# Reading an antibody interface with ThiS

The antibody fragment studied here covers a patch of hydrophobic side chains on neighboring strands of its target, with charged residues at the rim and a glycine-rich tail at one end. The target is the thiamine biosynthesis protein ThiS from Bacillales. Every structure and binding outcome below comes from computational prediction rather than measurement.

Target sequence: MGKTIDLNGKSYSVVPEVETVQQLLEHLELGNRILIVEKNKEILQKDSYDAPIMDRDQIEIIHFVGGG

Starting antibody: VH: QVQLVQSGAEVKKPGSSVKVSCKASGGSLRKLIISWVRQAPGQGLEWMGWILSVLGDTNYAQKFQGRVIITADESSNTAYMELNSLKSEDTAVYYCAKGVETIDEELGITVVQAFAIWGQGTMVTVSS VL: DIVLTQTPLSLPVSLGDQASISCRSSQSLVRSDGSIALHWYLQKPGQSPKLLIYKGSDRLSGVPDRFSGSGSGTDFTLKISRVEAEDLGVYFCSQNLDDRPTTFGAGTKLELK

Modelled complex:
């Protein structure tokens, strides 16, 4: 039974091997980007990316390209 | 729509410090990278560094490492750039700036650090 | 640091002329995702720079369609199809490739003959 989340305002089916925010970022190929991750309206610190992805989570990602 | 308003012009002596403010209005700076760029009179543009306010992450150009401190205060919606050990060659207009937001269909919101919003600039004159 | 070389440094024109400004990079500005890390600004006297074109060719909202950007790899061009008085000023290219420090070209002054 797969998880479905709201990712950036759209329904997103999470593959089984993605269990944490960090793994989601790696799956999306964002692992080396400067990011803001908001999970259920809370901004996660980088040391909190081991947080589990739960069914129906609301996740917004803002990522920054360039500069340094 | 965010606007960036900077503090006024300053005249400083060599060896002193300056702290320039950059207040956001029309939106929060919390989820923004604020970048700092300077321009000496009659010269080109020089990137100094940036801050991601909510996470406290900073990145400084190597030329300014050790002399520049970029901070943000969420409660006042203001970013700051402090430049220490001022020299005459630090005479310049100092700008804060914000990148352009785009929507990527797979990645969500992407902010390209092409500076779409600039503060009005703060002239800092360093003279003995 | 990535060096951006702009030519010409001064471009005298008459109103209504087509203008073309070159920016050459010391390294490719194509990111791994295929996007282009090259941008164009106009700075009028006494004003902050204004972004015109980002990602090589994307016009910022409100920028007239007489401005166009082109190029890939290391060679980029900004064209103005019919120069108007409000287009006069100094044009800068800039790059923000990946984890490299942001750099700017030295500028091209577009001025009346």

H: and L: mark the antibody's heavy and light chains, and residues without a prefix belong to ThiS. Numbering is sequential along each chain. Each variant is built on and compared with the baseline, the best design so far, and its mutations are kept only if it becomes the new baseline.

## The last strand and the glycine tail

Q: What comes of H:I33L/L:N96D, in the CDR-H1 and CDR-L3 loops?

A: The pair is predicted to be tolerated, with essentially no change, so the baseline stays. H:Leu33 rests against Phe64 as isoleucine does, and L:Asp96 keeps the contact with Gly66. Both replacements preserve side-chain size, which may explain the even result.

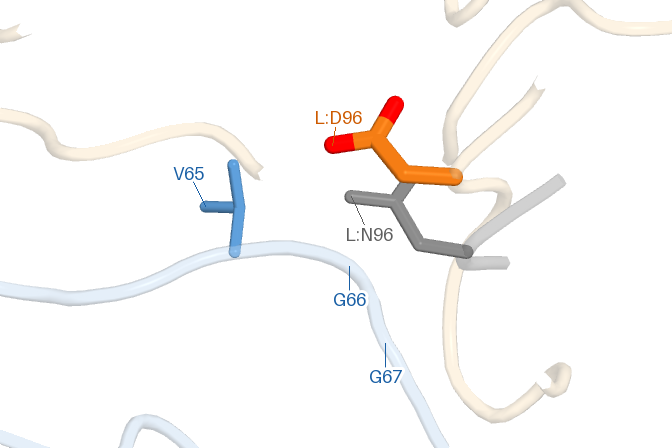
L:N96D beside Val65, Gly66 and Gly67, with the old side chain gray, the new one orange and target residues blue. Here and below, any dashes link polar atoms that lie close in one sampled model; only those that persist from model to model count as bonds in the text.

Q: How does H:V111P fare where CDR-H3 runs along the target's last strand?

A: It is predicted to impair binding. H:Val111 makes backbone hydrogen bonds with His63 and Val65. Proline keeps the Val65 bond and touches Ile62 and Phe64, but neither it nor H:Ile109 now bonds to His63. Proline has no amide hydrogen to donate, so it probably interrupts the strand pairing.

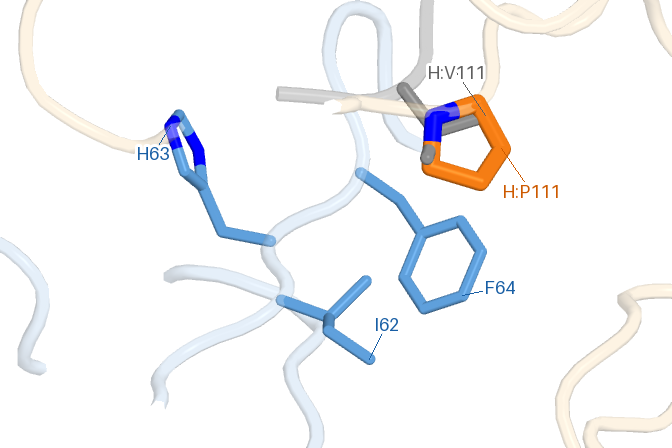
H:V111P with Ile62, His63 and Phe64.

Q: What happens with H:V54E/H:I109L/H:V111T?

A: The combination is computed to be highly unfavorable. In the baseline, H:Val54 of CDR-H2 lies against Ile36 and Ile43, while H:Ile109 and H:Val111 cover Ile62 and Phe64. The variant cannot be placed reliably on ThiS, so its contacts are unknown. A charge beside two isoleucines is a plausible cost, but the three effects cannot be separated.

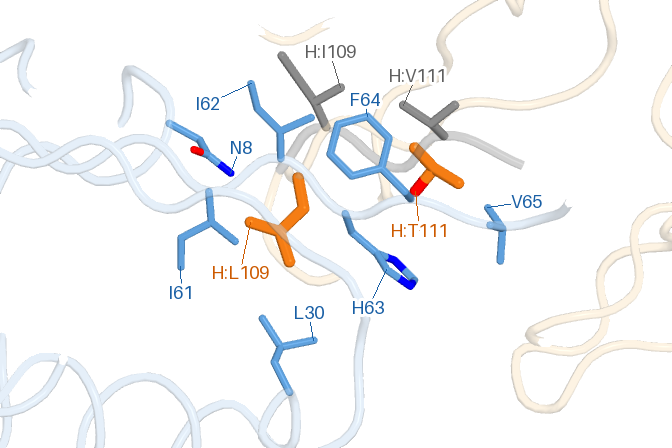
H:I109L/H:V111T near the strand from Ile61 to Val65.

Q: What does H:W50Y/H:A116D do in CDR-H2 and CDR-H3?

A: It is predicted to improve binding greatly and becomes the baseline. H:Tyr50 keeps tryptophan's contact with Ile34 and trades a hydrogen bond to the Gly67 backbone for packing against Phe64 and Gly67. H:Arg30 also gains a salt bridge with Glu38. Neither H:Ala116 nor H:Asp116 touches ThiS consistently, and the contacts do not reveal which mutation matters.

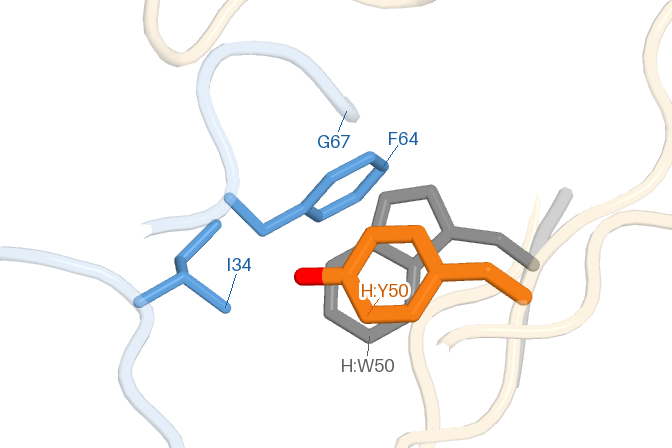
H:W50Y with Ile34, Phe64 and Gly67.

Q: Where does H:I33L/H:T110K/L:R100Y lead?

A: This variant is superior by the score, and all three mutations enter the baseline. H:Leu33 keeps Phe64 but lets go of Ile36. The strand pairing has already shifted in the preceding baseline, where H:Thr110 bonds to the backbones of Ile61 and His63. Lysine preserves those bonds and drops one to Asn8, while L:Tyr100 retains the backbone bond with Gly68. A positive charge near Glu60 may help, although no single mutation can take the credit.

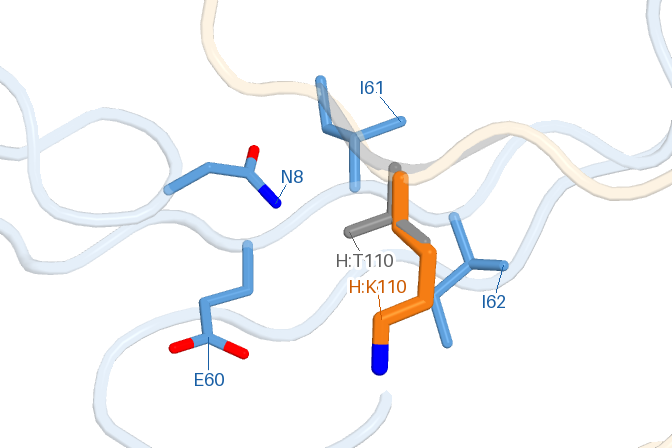
H:T110K with Asn8, Glu60, Ile61 and Ile62.

## Along CDR-H3

Q: What follows from two aromatic substitutions, H:K110Y/H:Q113W?

A: Together they are computed to be unfavorable. H:Tyr110 maintains the backbone pairing and adds contacts with Asn8 and Glu60, and H:Trp113 leans on Val65, which glutamine only grazes. Extra contact is therefore no guarantee of a gain. Losing the positive charge or accommodating two large rings may outweigh it.

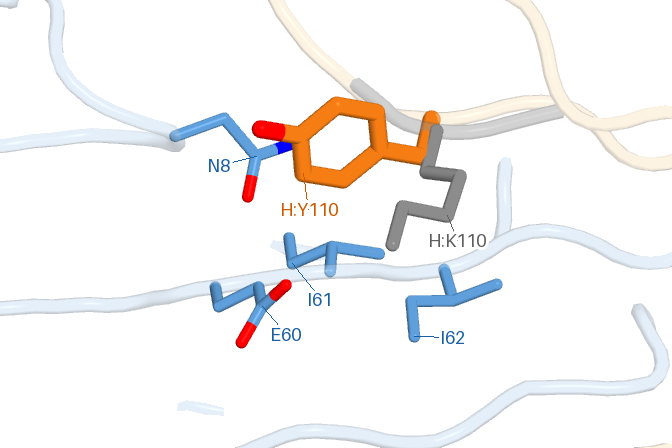
H:K110Y with Asn8, Glu60, Ile61 and Ile62.

Q: How does the interface respond to H:D57G/H:I109P/L:Y100N?

A: The set is predicted to be severely damaging. H:Gly57 gives up a marginal contact with Lys46, while L:Asn100 still bonds to Gly68. H:Pro109 exchanges packing on Ile61 for Asn8, Ile62 and a backbone bond with His63, and neighboring H:Lys110 loses its bond to Ile61. Proline may be distorting the pairing, though the other mutations could contribute.

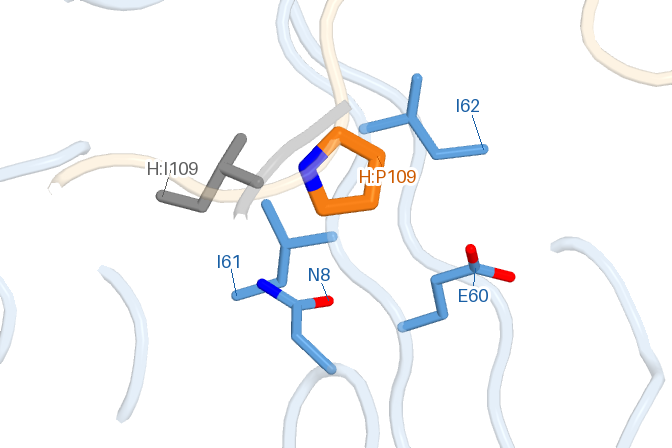
H:I109P with Asn8, Glu60, Ile61 and Ile62, the old binder superimposed on the new pose.

Q: What is the effect of H:G108P/L:T102G?

A: The variant is far inferior by the score. H:Gly108 only brushes Asn8 and Lys10, whereas proline meets Leu7 and Lys10 and bonds to Asn8 through its backbone. Neither L:Thr102 nor its replacement has a steady target contact. Elsewhere, backbone bonds from H:Val112 to Val65 and from L:Tyr100 to Gly68 disappear, suggesting that altered loop flexibility has costs farther along the interface.

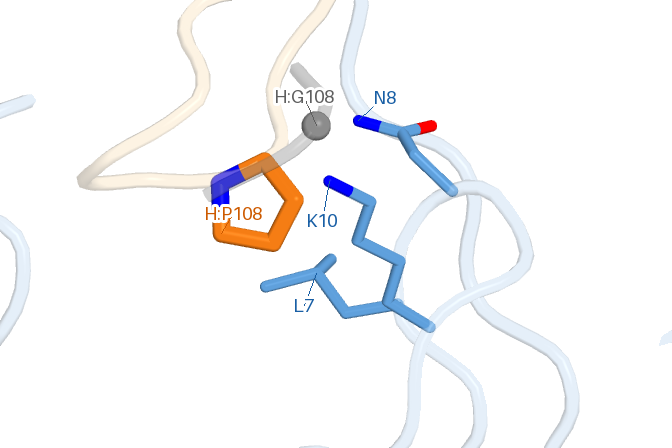
H:G108P with Leu7, Asn8 and Lys10.

## The face around Ile34, Ile36 and Phe64

Q: What does H:L33H/L:D99E change?

A: It is predicted to impair binding sharply. H:His33 still touches Phe64, but H:Lys31 and H:Leu52 both lose Ile36. L:Glu99 just reaches Gly68, where aspartate has no steady contact. Polar histidine may suit this hydrophobic face less well than leucine, although the pair does not isolate that effect.

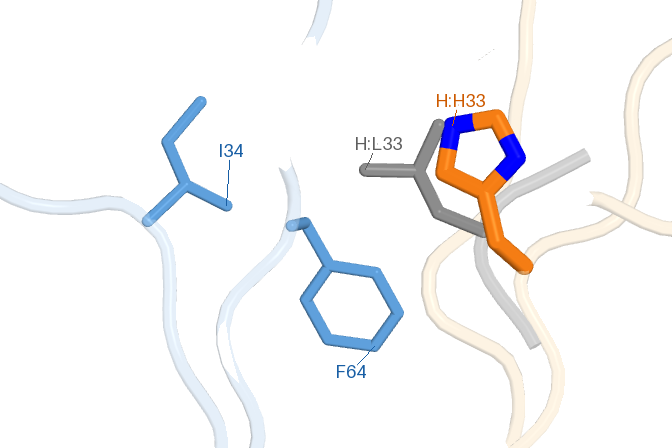
H:L33H with Ile34 and Phe64.

Q: How does H:L52F/H:V54Q play out in CDR-H2?

A: The result is computed to be strongly unfavorable. In the baseline, H:Leu52 spans Ile36 and Phe64, and H:Val54 spans Ile36 and Ile43. No dependable arrangement emerges for the variant. A bulkier ring and a polar amide may fit poorly on a surface otherwise covered by compact aliphatic groups.

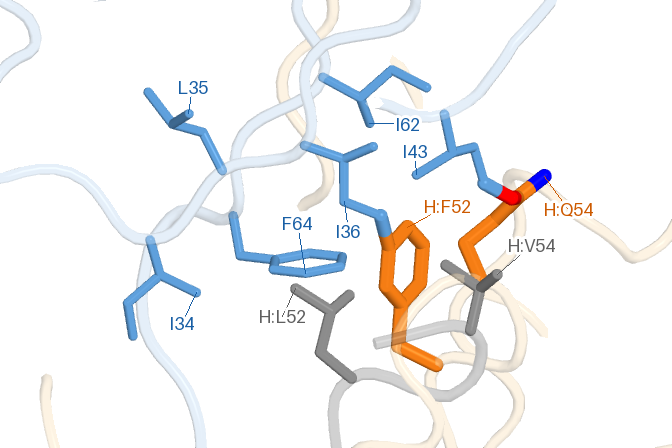
H:L52F/H:V54Q near Ile34, Ile36, Ile43 and Phe64.

Q: What happens when H:Y50W restores the starting residue?

A: The reversal is predicted to be advantageous and becomes the baseline. H:Trp50 touches Ile34 and Gly67 as tyrosine does, and adds a hydrogen bond to the Gly67 backbone. Its indole offers both a broad surface and a donor, which plausibly suits a tail without side chains. By inference, the earlier gain may owe more to H:A116D, perhaps through loop shape, though other positions have changed since.

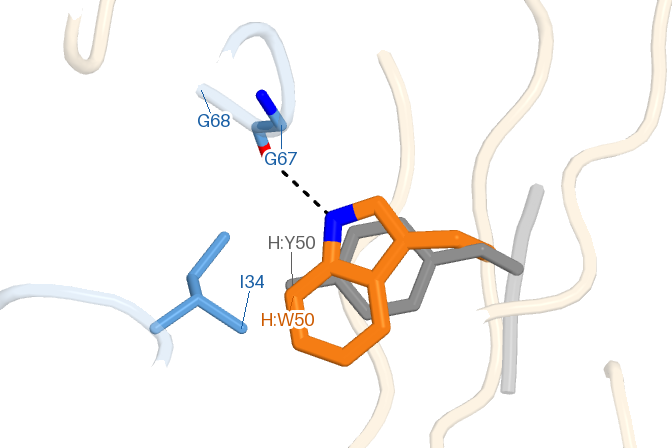
H:Y50W with Ile34, Gly67 and Gly68.

## CDR-L3 beside the tail

Q: What results from L:N96Y/L:T102S?

A: This pair is predicted to be very damaging. L:Tyr96 keeps Val65 and adds Gly66. In the current baseline, L:Thr102 holds the Gly66 backbone through both its own backbone and its side chain, whereas serine merely skims Gly67. H:Trp47 and H:Trp50 also lose their packing against Gly67, so the tail appears less well seated.

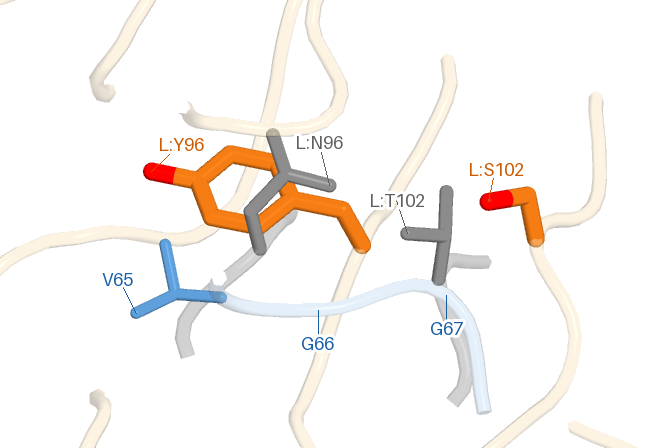
L:N96Y/L:T102S with Val65, Gly66 and Gly67.

Q: How does L:D99E behave on its own?

A: It is inferior by the score. L:Asp99 now has a backbone bond with Gly68, and the longer glutamate keeps it while adding packing and a salt bridge with Arg33. These contacts do not explain the decline.

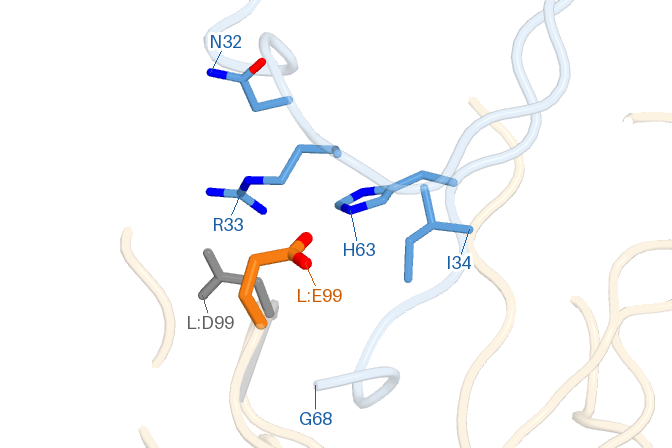
L:D99E near Arg33, Ile34 and Gly68.

## Between Leu7 and Ile61

Q: What does the single mutation H:I109Y do?

A: It is predicted to impair binding substantially. H:Ile109 nestles against Leu7, Asn8 and Ile61. Tyrosine retains Ile61 but meets Leu30 and His63 in place of the other two. The long, flat ring probably cannot occupy the niche that fits branched isoleucine.

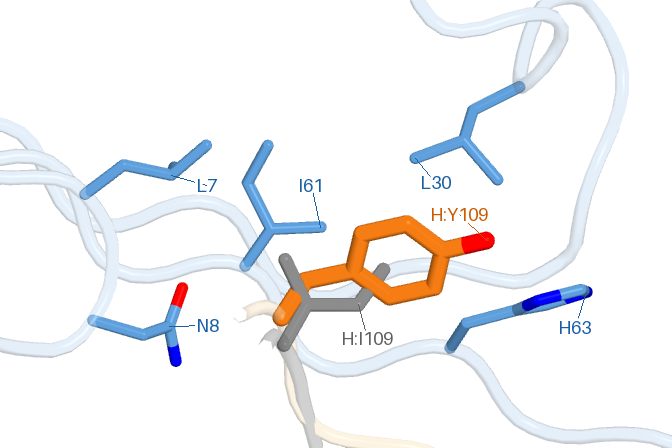
H:I109Y with Leu7, Asn8, Leu30, Ile61 and His63.

Q: What about smaller side chains, with H:L33P/H:I109A?

A: They are computed to be markedly unfavorable. H:Pro33 stays against Phe64. H:Ala109 leaves Leu7 and Asn8, touches Ile62 and pairs with the backbones of Ile61 and His63 as the antibody shifts on the target. Alanine may be too small to anchor the loop, but proline could also be reshaping CDR-H1.

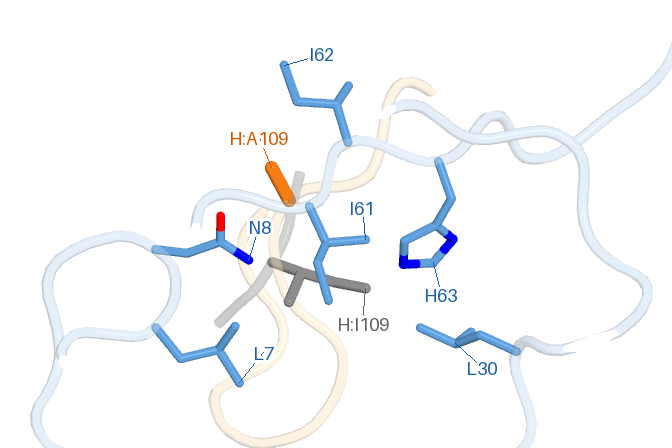
H:I109A near Leu7, Asn8, Ile61, Ile62 and His63.

## The hydrophobic face and its rim

Q: How does H:L52A/H:N59M compare?

A: It is far inferior by the score. H:Ala52 keeps Phe64 but no longer reaches Ile36, which H:Val54 also loses. H:Met59 replaces a hydrogen bond to the Gly67 backbone with packing against Ile34, Gly67 and Gly68, and H:Trp50 loses its Gly67 bond too. Thinner hydrophobic cover and fewer polar partners for the tail are both plausible costs.

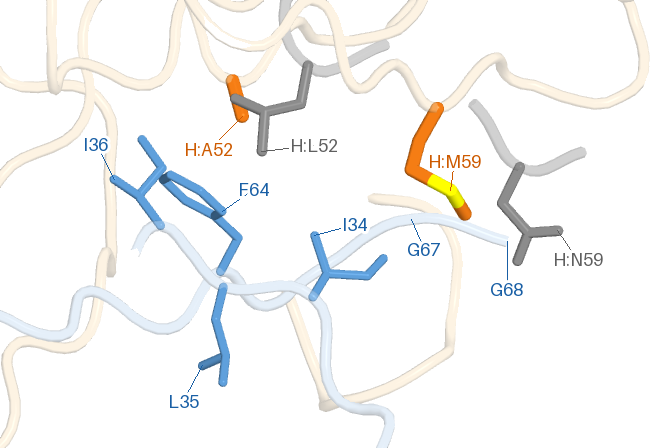
H:L52A/H:N59M near Ile34, Ile36, Phe64, Gly67 and Gly68.

Q: What is the outcome of H:L33V/H:I109Y?

A: The variant is predicted to be highly damaging. H:Val33 maintains the Phe64 contact, and H:Tyr109 again exchanges Leu7 and Asn8 for Leu30 and His63. H:Lys31 and H:Val54 lose Ile36. Since the tyrosine alone gives a large decline, little can be concluded about valine.

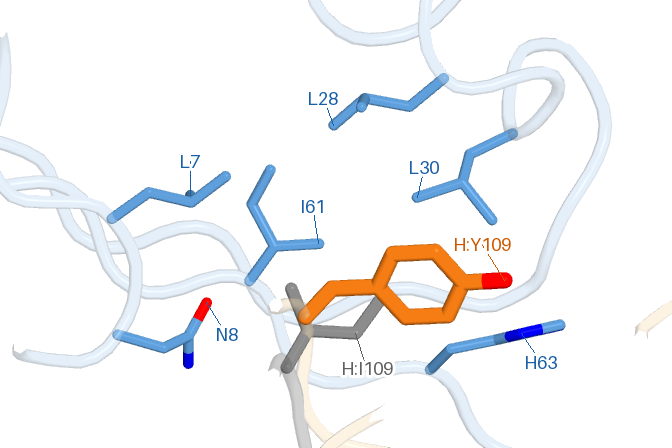
H:I109Y near Leu7, Asn8, Leu28, Leu30, Ile61 and His63.

Q: What does H:W50L/L:D98F bring?

A: It is computed to be unfavorable. H:Leu50 retains Ile34 but neither touches nor bonds to Gly67. L:Phe98 stays on Arg33 and gains His63 and Val65, while losing aspartate's backbone bond with Gly66. Both positions surrender a hold on the tail, which the added packing apparently does not repay.

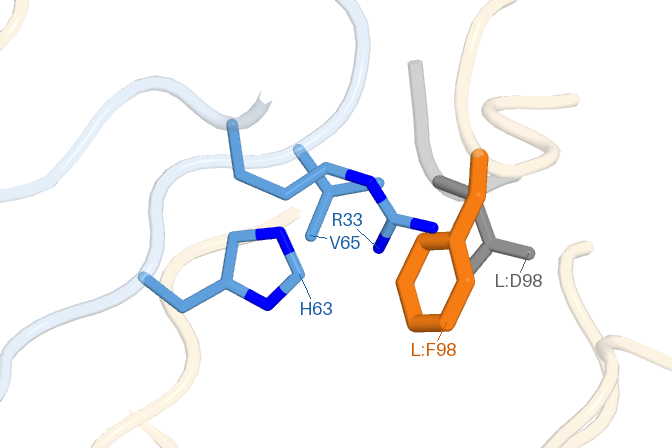
L:D98F with Arg33, His63 and Val65.

## The whole interface

The best design is the baseline established by H:Y50W. It differs from the start by H:I33L/H:T110K/H:A116D/L:R100Y, is far superior to it by the score, and has a confidently predicted interface.

Final antibody: VH: QVQLVQSGAEVKKPGSSVKVSCKASGGSLRKLLISWVRQAPGQGLEWMGWILSVLGDTNYAQKFQGRVIITADESSNTAYMELNSLKSEDTAVYYCAKGVETIDEELGIKVVQAFDIWGQGTMVTVSS VL: DIVLTQTPLSLPVSLGDQASISCRSSQSLVRSDGSIALHWYLQKPGQSPKLLIYKGSDRLSGVPDRFSGSGSGTDFTLKISRVEAEDLGVYFCSQNLDDYPTTFGAGTKLELK

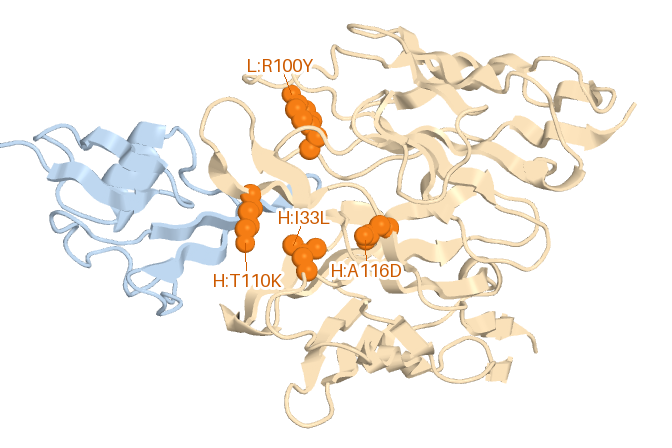
The final complex, with ThiS pale blue, the antibody pale orange and side chains that differ from the start as orange spheres.

The predictions favor a CDR-H3 that pairs with the target's last strand, through the backbones of H:Lys110 and H:Val112. Branched H:Ile109 fills the niche by Leu7 and Ile61, and the lysine's charge meets Glu60. Over Ile36, Ile43 and Phe64, they favor aliphatic H:Leu33, H:Leu52 and H:Val54, flanked by salt bridges from H:Lys31 to Glu38 and H:Asp57 to Lys46. For the glycine tail, they favor hydrogen-bond partners: the side chains of H:Trp50, H:Asn59 and L:Thr102, and the backbones of L:Asp98 and L:Asp99. H:Asp116 may help indirectly.

The clearest changes to avoid, each predicted to impair binding on its own, are H:I109Y, H:V111P and L:D99E. With less certainty, the combined variants argue against other prolines in the heavy-chain loops, polar or resized side chains on the hydrophobic face, and trading the tail's hydrogen bonds for bulk.